A phenylalanine, flanked by a leucine and a glutamine in a loop, is the most distinctive residue of the site considered here. It belongs to the target, a cyclic nucleotide-binding domain-containing protein from unclassified Elusimicrobiota, possibly represented by a single domain. The binder was an 88-residue minibinder.

Target sequence: MESELDILDVKWAKEFFKKIDFLSQLSSQELTALIYKTRKINFKAGKTILFQGEFSNRLFIVEKGLVGIYISKESKKEKVAELAENHYFGEISLVQPVPASATVTAEVDSDILVIDKENLDELFATNPAALDIIHKKIEERNK

Starting binder: GKFRLEVSVSVDFNNKIVFIISVTPKAAKTVYKLIDKYLGIKDYDYDEDEDNDEVRIAASIPLTPENIKIAEDFVKEVIEKVEKEKNQ

Predicted complex (target, then binder):
């Protein structure tokens, strides 16, 4: 269920977005503008945020709750990781049009902040070092 | 309520043709019937949430020349039938 960010969500985002390395380059004004373009979606336990094979042009941030990462093999899903509060996923889709390599499911009721790629593109154009940070993350994950 | 029709077709890293379909709950029944008719599979994934007026469906079939034609026919039928239901 989608909702607007309330004042506590904005306060949380101002603290956490600074800790995201490819967003840490933004000025306070740029960060605030980004936060006001951010959506909040609640996913009840068991709901799917992303399906394996789905294209997403979005950054997802776990504000509250827990998400599970699942890979489907031979019609069976296997959990390979979990992400709790203060984690994010989907950042590769910000620089590469690739399908999701795994299904992401809410393990408990979870509040997810969602940033559409279009709202980041202008910021990345004026902050190209942020893209380099994402590229390094891609290289590190392939190790 | 809302009208919702989003269809994505891709090829994944396992050489599967992947369909991601987002529709309203009423239209989801039509999509399930078309999956049965055109894809002939039972192991598809879905997330039904009538409170949010959305059903998201993920289906896949192997990437073969025959299945490319099937995928084209399936997507055309999904779009046509779901859009027809909106206008009725």
């Amino acid at each position: 269920m989608e909702s607007e960010l309330d004042i506590l969500d904005v306060k949380w985002a101002k603290e956490f977005f600074k800790k995201i390395d490819f967003l840490s380059q933004l000025s306070s004004q740029e960060l605030t503008a980004l936060i006001y373009k951010t959506r909040k979606i609640n996913f009840k336990a068991g709901k799917t945020i992303l399906f394996q094979g789905e294209f997403s042009n979005r950054l997802f941030i776990v504000e509250k709750g827990l998400v599970g990462i699942y890979i489907s093999k031979e019609s069976k899903k296997e959990k390979v990781a979990e992400l709790a509060e203060n984690h994010y996923f989907g950042e590769i889709s910000l620089v590469q049009p690739v399908p999701a390599s795994a299904t992401v499911t809410a393990e408990v009721d979870s509040d997810i902040l969602v940033i559409d790629k279009e709202n980041l593109d202008e910021l990345f154009a004026t902050n190209p070092a942020a893209l380099d940070i994402i590229h390094k993350k891609i290289e590190e994950r392939n190790k | 309520g809302k009208f919702r029709l989003e269809v994505s077709v891709s090829v994944d890293f396992n050489n599967k043709i992947v369909f991601i379909i987002s529709v309203t709950p009423k239209a989801a029944k039509t999509v399930y019937k078309l999956i049965d008719k055109y894809l002939g599979i039972k192991d598809y994934d879905y997330d039904e949430d009538e409170d949010n007026d959305e059903v998201r469906i993920a289906a896949s079939i192997p990437l073969t020349p025959e299945n490319i034609k099937i995928a084209e026919d399936f997507v055309k039928e999904v779009i046509e039938k779901v859009e027809k239901e909106k206008n009725q």

All structures and outcomes below were computed, and no statement about binding has been checked by experiment. Each design was built on the running best and compared with it.

The first design made the mutation I20->Y in the binder's second strand. The starting binder had no reliable pose on the target, so no contacts could be assigned to the isoleucine. The mutation was predicted to be deleterious and was dropped. The tyrosine variant could not be placed with confidence either, which left no structural explanation.

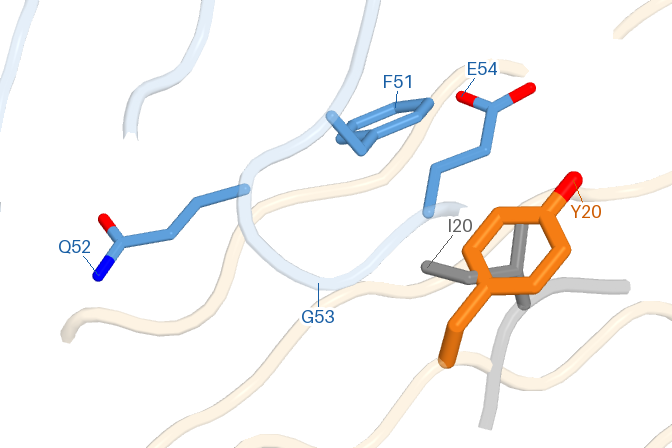
I20->Y near target F51, Q52, G53 and E54, with the old side chain gray, the new one orange and target residues blue. Only one of the repeated predictions is pictured each time, with dashes for its possible hydrogen bonds; the description keeps to bonds found in a majority of the models.

K16->Y, in the same strand, also replaced a residue with no assignable contacts. Predicted binding was stronger, and this design became the running best. The binder now took up a defined pose, with Y16 grazing the target's E74 and S75. Such light contact hardly explains the gain, though removing a positive charge near the target's K73 and K77 may have helped.

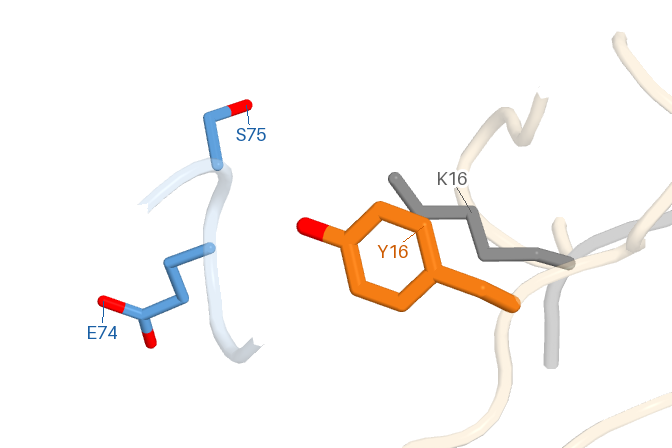
K16->Y beside target E74 and S75.

In the third strand, D45->Q replaced an aspartate that rested against the target's F51 and formed a salt bridge with its K77. The change was predicted to be neutral and was not kept. Q45 made only glancing contact with target F51, S72 and K77. The salt bridge was apparently dispensable as long as a polar side chain still reached this patch.

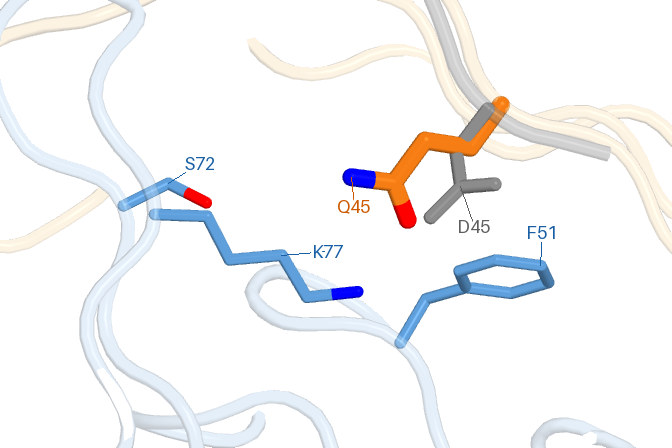
D45->Q with target F51, S72 and K77.

The next design combined I20->G with D45->Q. In the running best, I20 lay against the target's F51 and E54, while D45 touched F51 and paired with K77. Together the mutations were predicted to destabilize the complex greatly, and no reliable pose remained. Since D45->Q alone had been neutral, the glycine was the likelier cause. It removes the hydrophobic side chain covering F51 and is also a poor strand former.

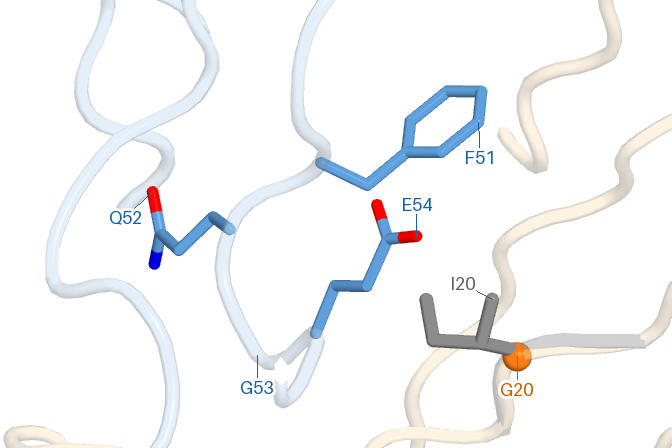
I20->G near target F51, Q52, G53 and E54.

I20->Q changed the same isoleucine alone, again at its contact with target F51 and E54. The result was a large predicted loss, with no dependable placement of the binder. Glutamine has enough length to reach the target, but brings a polar amide to an aromatic surface. Taken with tyrosine and glycine, it suggested that this position needs a compact, branched hydrophobic side chain.

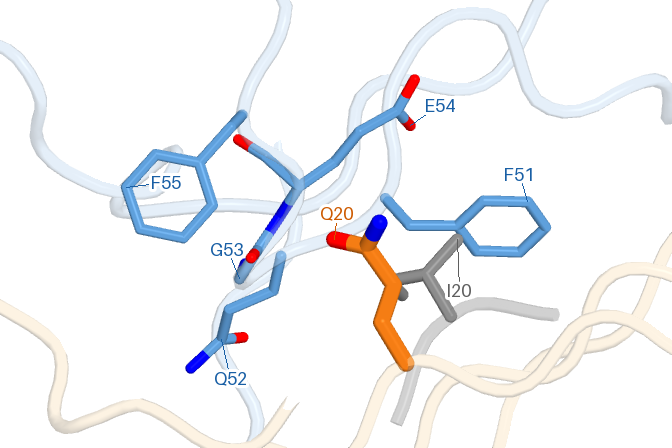
I20->Q near target residues F51 through F55.

N14->Y altered a binder loop, where the asparagine had hydrogen-bonded to the backbone of target S72 and leaned on K73. This mutation was predicted to stabilize the complex and was carried forward. Y14 gave up the hydrogen bond but lay against the target's Q52, I71 and K73, while binder S10 lost its contact with target P99. The broad ring probably gained more by spanning two target segments and covering I71 than the small amide had supplied.

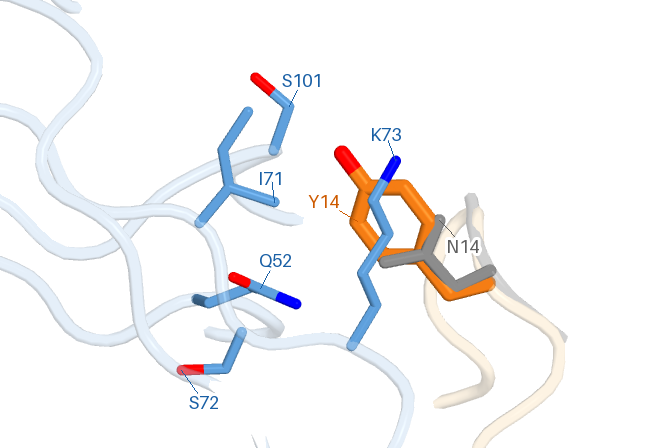
N14->Y among target Q52, I71, S72, K73 and S101.

With D45->G, the binder gave up the side chain that touched target F51 and bridged to K77. Predicted binding was far weaker, and the pose became uncertain. Because glutamine had been tolerated here, lost charge alone was an unlikely explanation. Glycine probably cost both the side-chain contact and some rigidity in the strand.

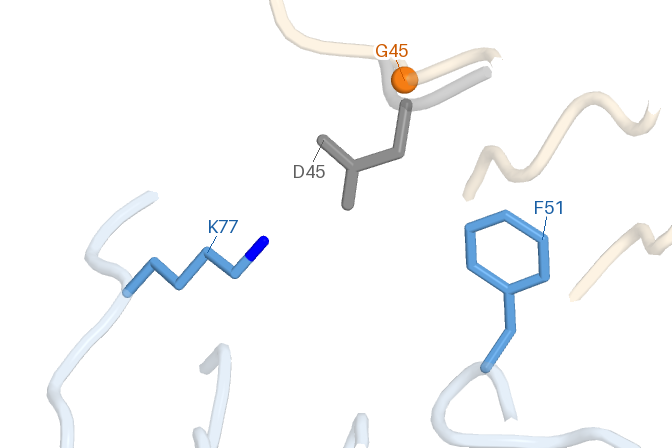
D45->G near target F51 and K77.

Two positions along, D47->Y replaced a binder aspartate that contacted the target's K47 and T48 and hydrogen-bonded to the T48 backbone. The mutation was predicted to be deleterious, and the model no longer settled on a pose. A bulky ring may not fit where the binder's strand runs so close to the target's main chain.

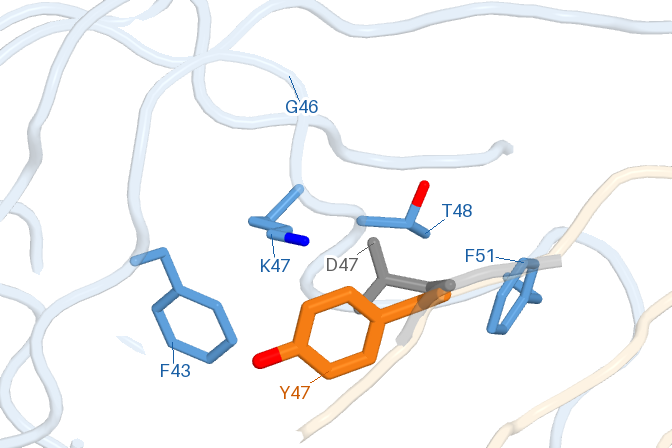
D47->Y with target F43, G46, K47, T48 and F51.

Y14->D exchanged the ring lying on target Q52, I71 and K73 for a small acid. A large predicted loss followed, along with the disappearance of a credible pose. Although aspartate might in principle pair with K73, it cannot cover I71 and is costly to shield from water. This patch seemed to reward nonpolar surface more than complementary charge.

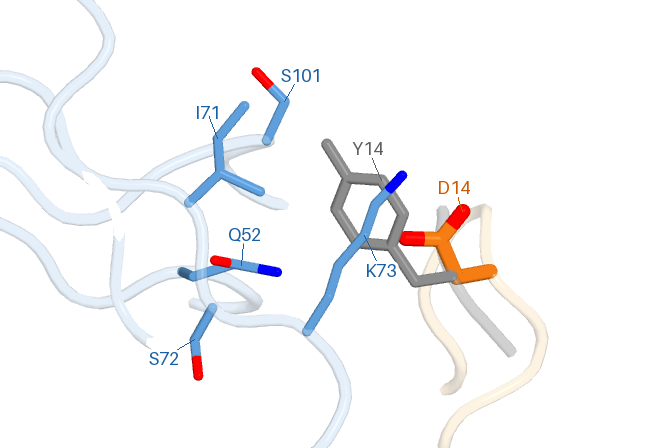
Y14->D among target Q52, I71, S72, K73 and S101.

In the first strand, V11->H replaced a valine that only brushed the target's P99. Predicted binding was weaker. H11 found no lasting partner, and the contacts around it shifted. Binder S8 took over from S10 in hydrogen-bonding to the target's G53 backbone and touching F55, binder D12 lost its hydrogen bond to target Q52, and binder D43 gained one to target S75. The valine may have mattered mainly by keeping this strand aligned with the target.

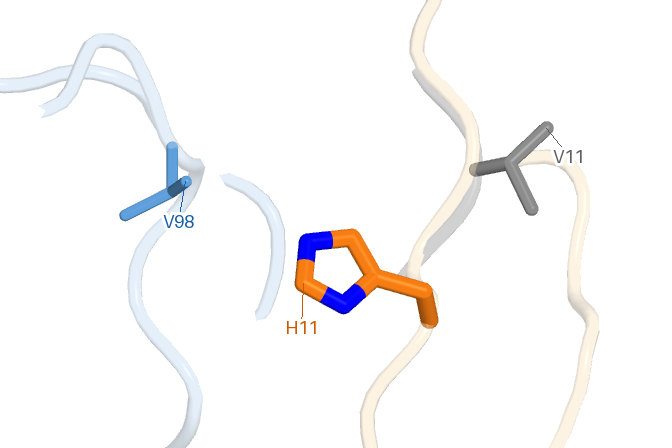
V11->H near target V98.

R56->N, in the fourth strand, replaced an arginine with three roles: it hydrogen-bonded to the backbone of target T48, lay against F51 and formed a salt bridge with E54. The mutation was predicted to destabilize the complex severely, leaving no trustworthy pose. Asparagine is uncharged and probably too short to reach these partners together.

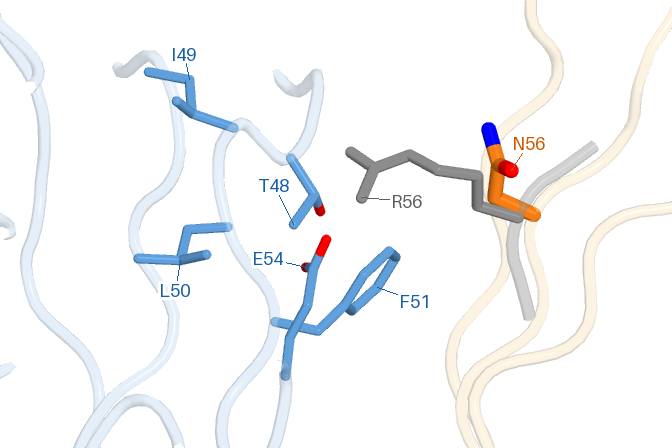
R56->N facing target T48, I49, L50, F51 and E54.

Another design paired D51->E with R56->V. The binder's D51, in a loop, had touched the target's M1, and R56 had engaged target T48, F51 and E54. The pair was predicted to be strongly deleterious, and again the binder could not be placed reliably. Neither mutation was tested alone, but the asparagine result made the loss of arginine the main suspect. Valine can supply neither its charge nor its side-chain hydrogen bonds.

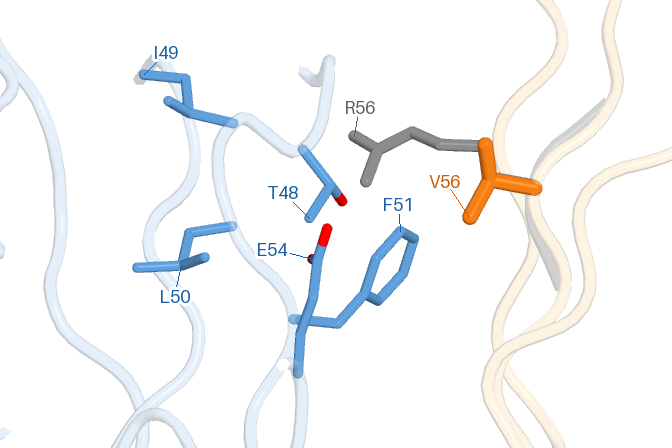
R56->V facing target T48, I49, L50, F51 and E54.

Y16->W enlarged the ring that sat lightly against target E74 and S75. Predicted binding was essentially unchanged, so the tyrosine stayed. W16 made fuller contact with E74, while binder D43 gained a hydrogen bond to target S75 and binder D47 a contact with target F51. These additions brought no clear benefit, suggesting that either aromatic residue serves at this edge.

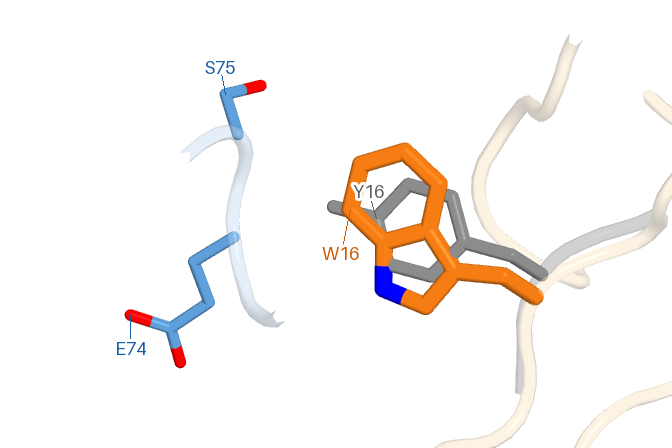
Y16->W beside target E74 and S75.

L63->Y changed a binder loop residue that had no persistent contact with the target. It was predicted to be beneficial and joined the running best. Y63 did not engage the target either, but binder S10 regained its contact with target P99 and binder D47 now touched target F51. The effect was presumably indirect, perhaps through the binder's own fold, and the contacts do not settle how it arose.

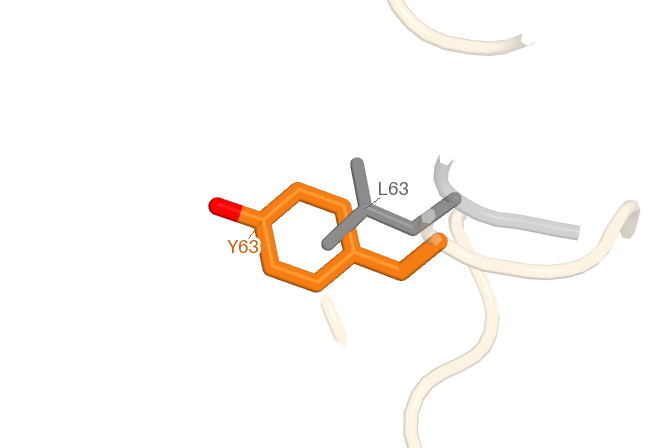
L63->Y, with no target residue close enough to be drawn.

D45->E and D47->T were then made together in the third strand. D45 had touched target F51 and paired with K77, while binder D47 had hydrogen-bonded to the target's T48 backbone and contacted T48 and F51. This design gave a large predicted gain, and both mutations were kept. E45 retained the salt bridge and now lay along K77 instead of F51. T47 preserved the aspartate's contacts, and binder R56 added a hydrogen bond to the backbone of target I49. Glutamate's extra reach may suit the lysine, and threonine favors strands and puts no charge against F51, but the credit could not be divided between them.

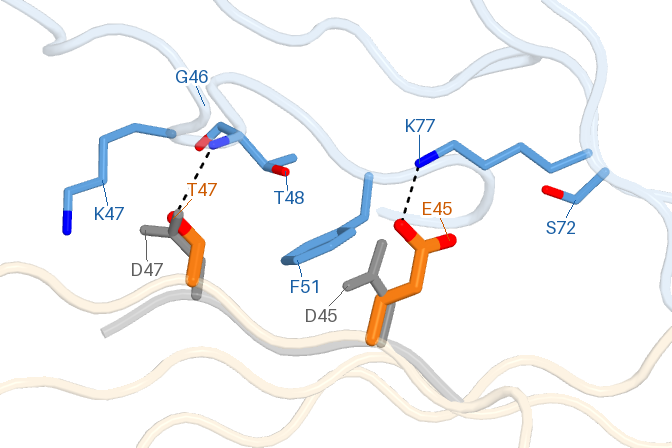
D45->E and D47->T with target G46, K47, T48, F51, S72 and K77.

Y14->F removed the hydroxyl from the ring that contacted target Q52, I71 and K73. The mutation was predicted to be neutral and was not adopted. F14 stayed on I71 and K73 but no longer reached Q52, and binder Y16 lost a hydrogen bond to the target's E74 backbone. The ring therefore seemed to provide most of this position's value.

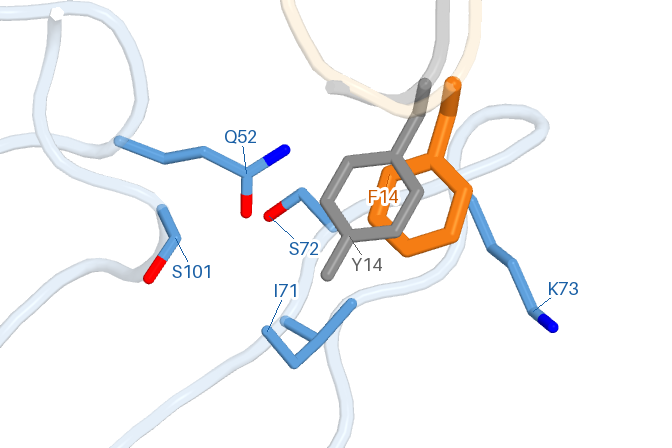
Y14->F among target Q52, I71, S72, K73 and S101.

E48->L replaced a third-strand glutamate whose backbone hydrogen-bonded to the target's K47. There was no appreciable predicted gain or loss, and the glutamate was retained. L48 made the same bond, as would be expected for an interaction that uses the main chain.

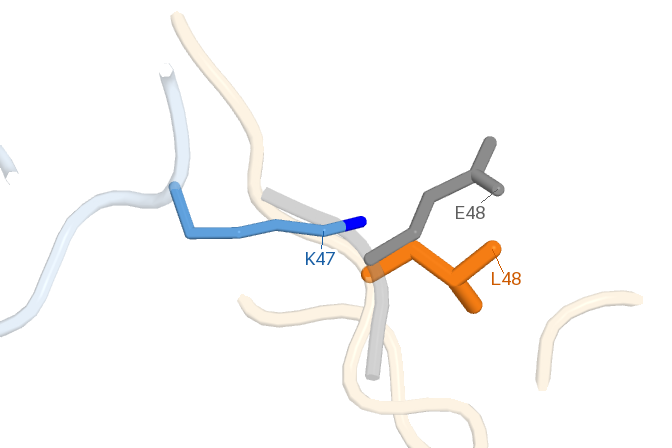
E48->L beside target K47.

The best design overall carried N14->Y, K16->Y, D45->E, D47->T and L63->Y. Its predicted binding was far stronger than that of the starting binder, and its interface was modelled with confidence.

Final binder: GKFRLEVSVSVDFYNYIVFIISVTPKAAKTVYKLIDKYLGIKDYEYTEDEDNDEVRIAASIPYTPENIKIAEDFVKEVIEKVEKEKNQ

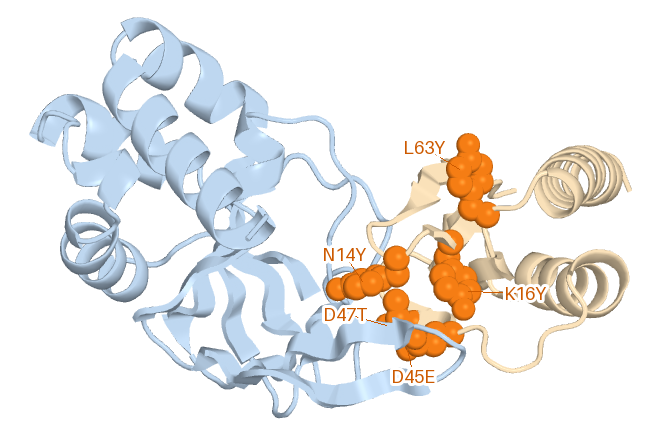
The whole final complex, with the target pale blue, the binder pale orange and the side chains that differ from the start as orange spheres.

The predictions favored a binder that surrounds the target's F51, here with I20, T47, R56 and A58. Isoleucine at binder position 20 and arginine at 56 outperformed every replacement tried, the arginine also reaching target E54 and the backbone of T48 and I49. On the third strand, the favored combination was glutamate at 45, facing target K77, with a small threonine at 47 against target T48. The target's I71 and K73 were best covered by an aromatic ring at 14, and either tyrosine or tryptophan served at 16 beside target E74. Valine at 11 and tyrosine at 63 were preferred despite little or no direct contact, while position 48 accepted an acidic or a hydrophobic side chain. The predictions argued against glycine at 20 or 45, glutamine at 20, tyrosine at 20 or 47, aspartate at 14, histidine at 11, and short, uncharged residues at 56.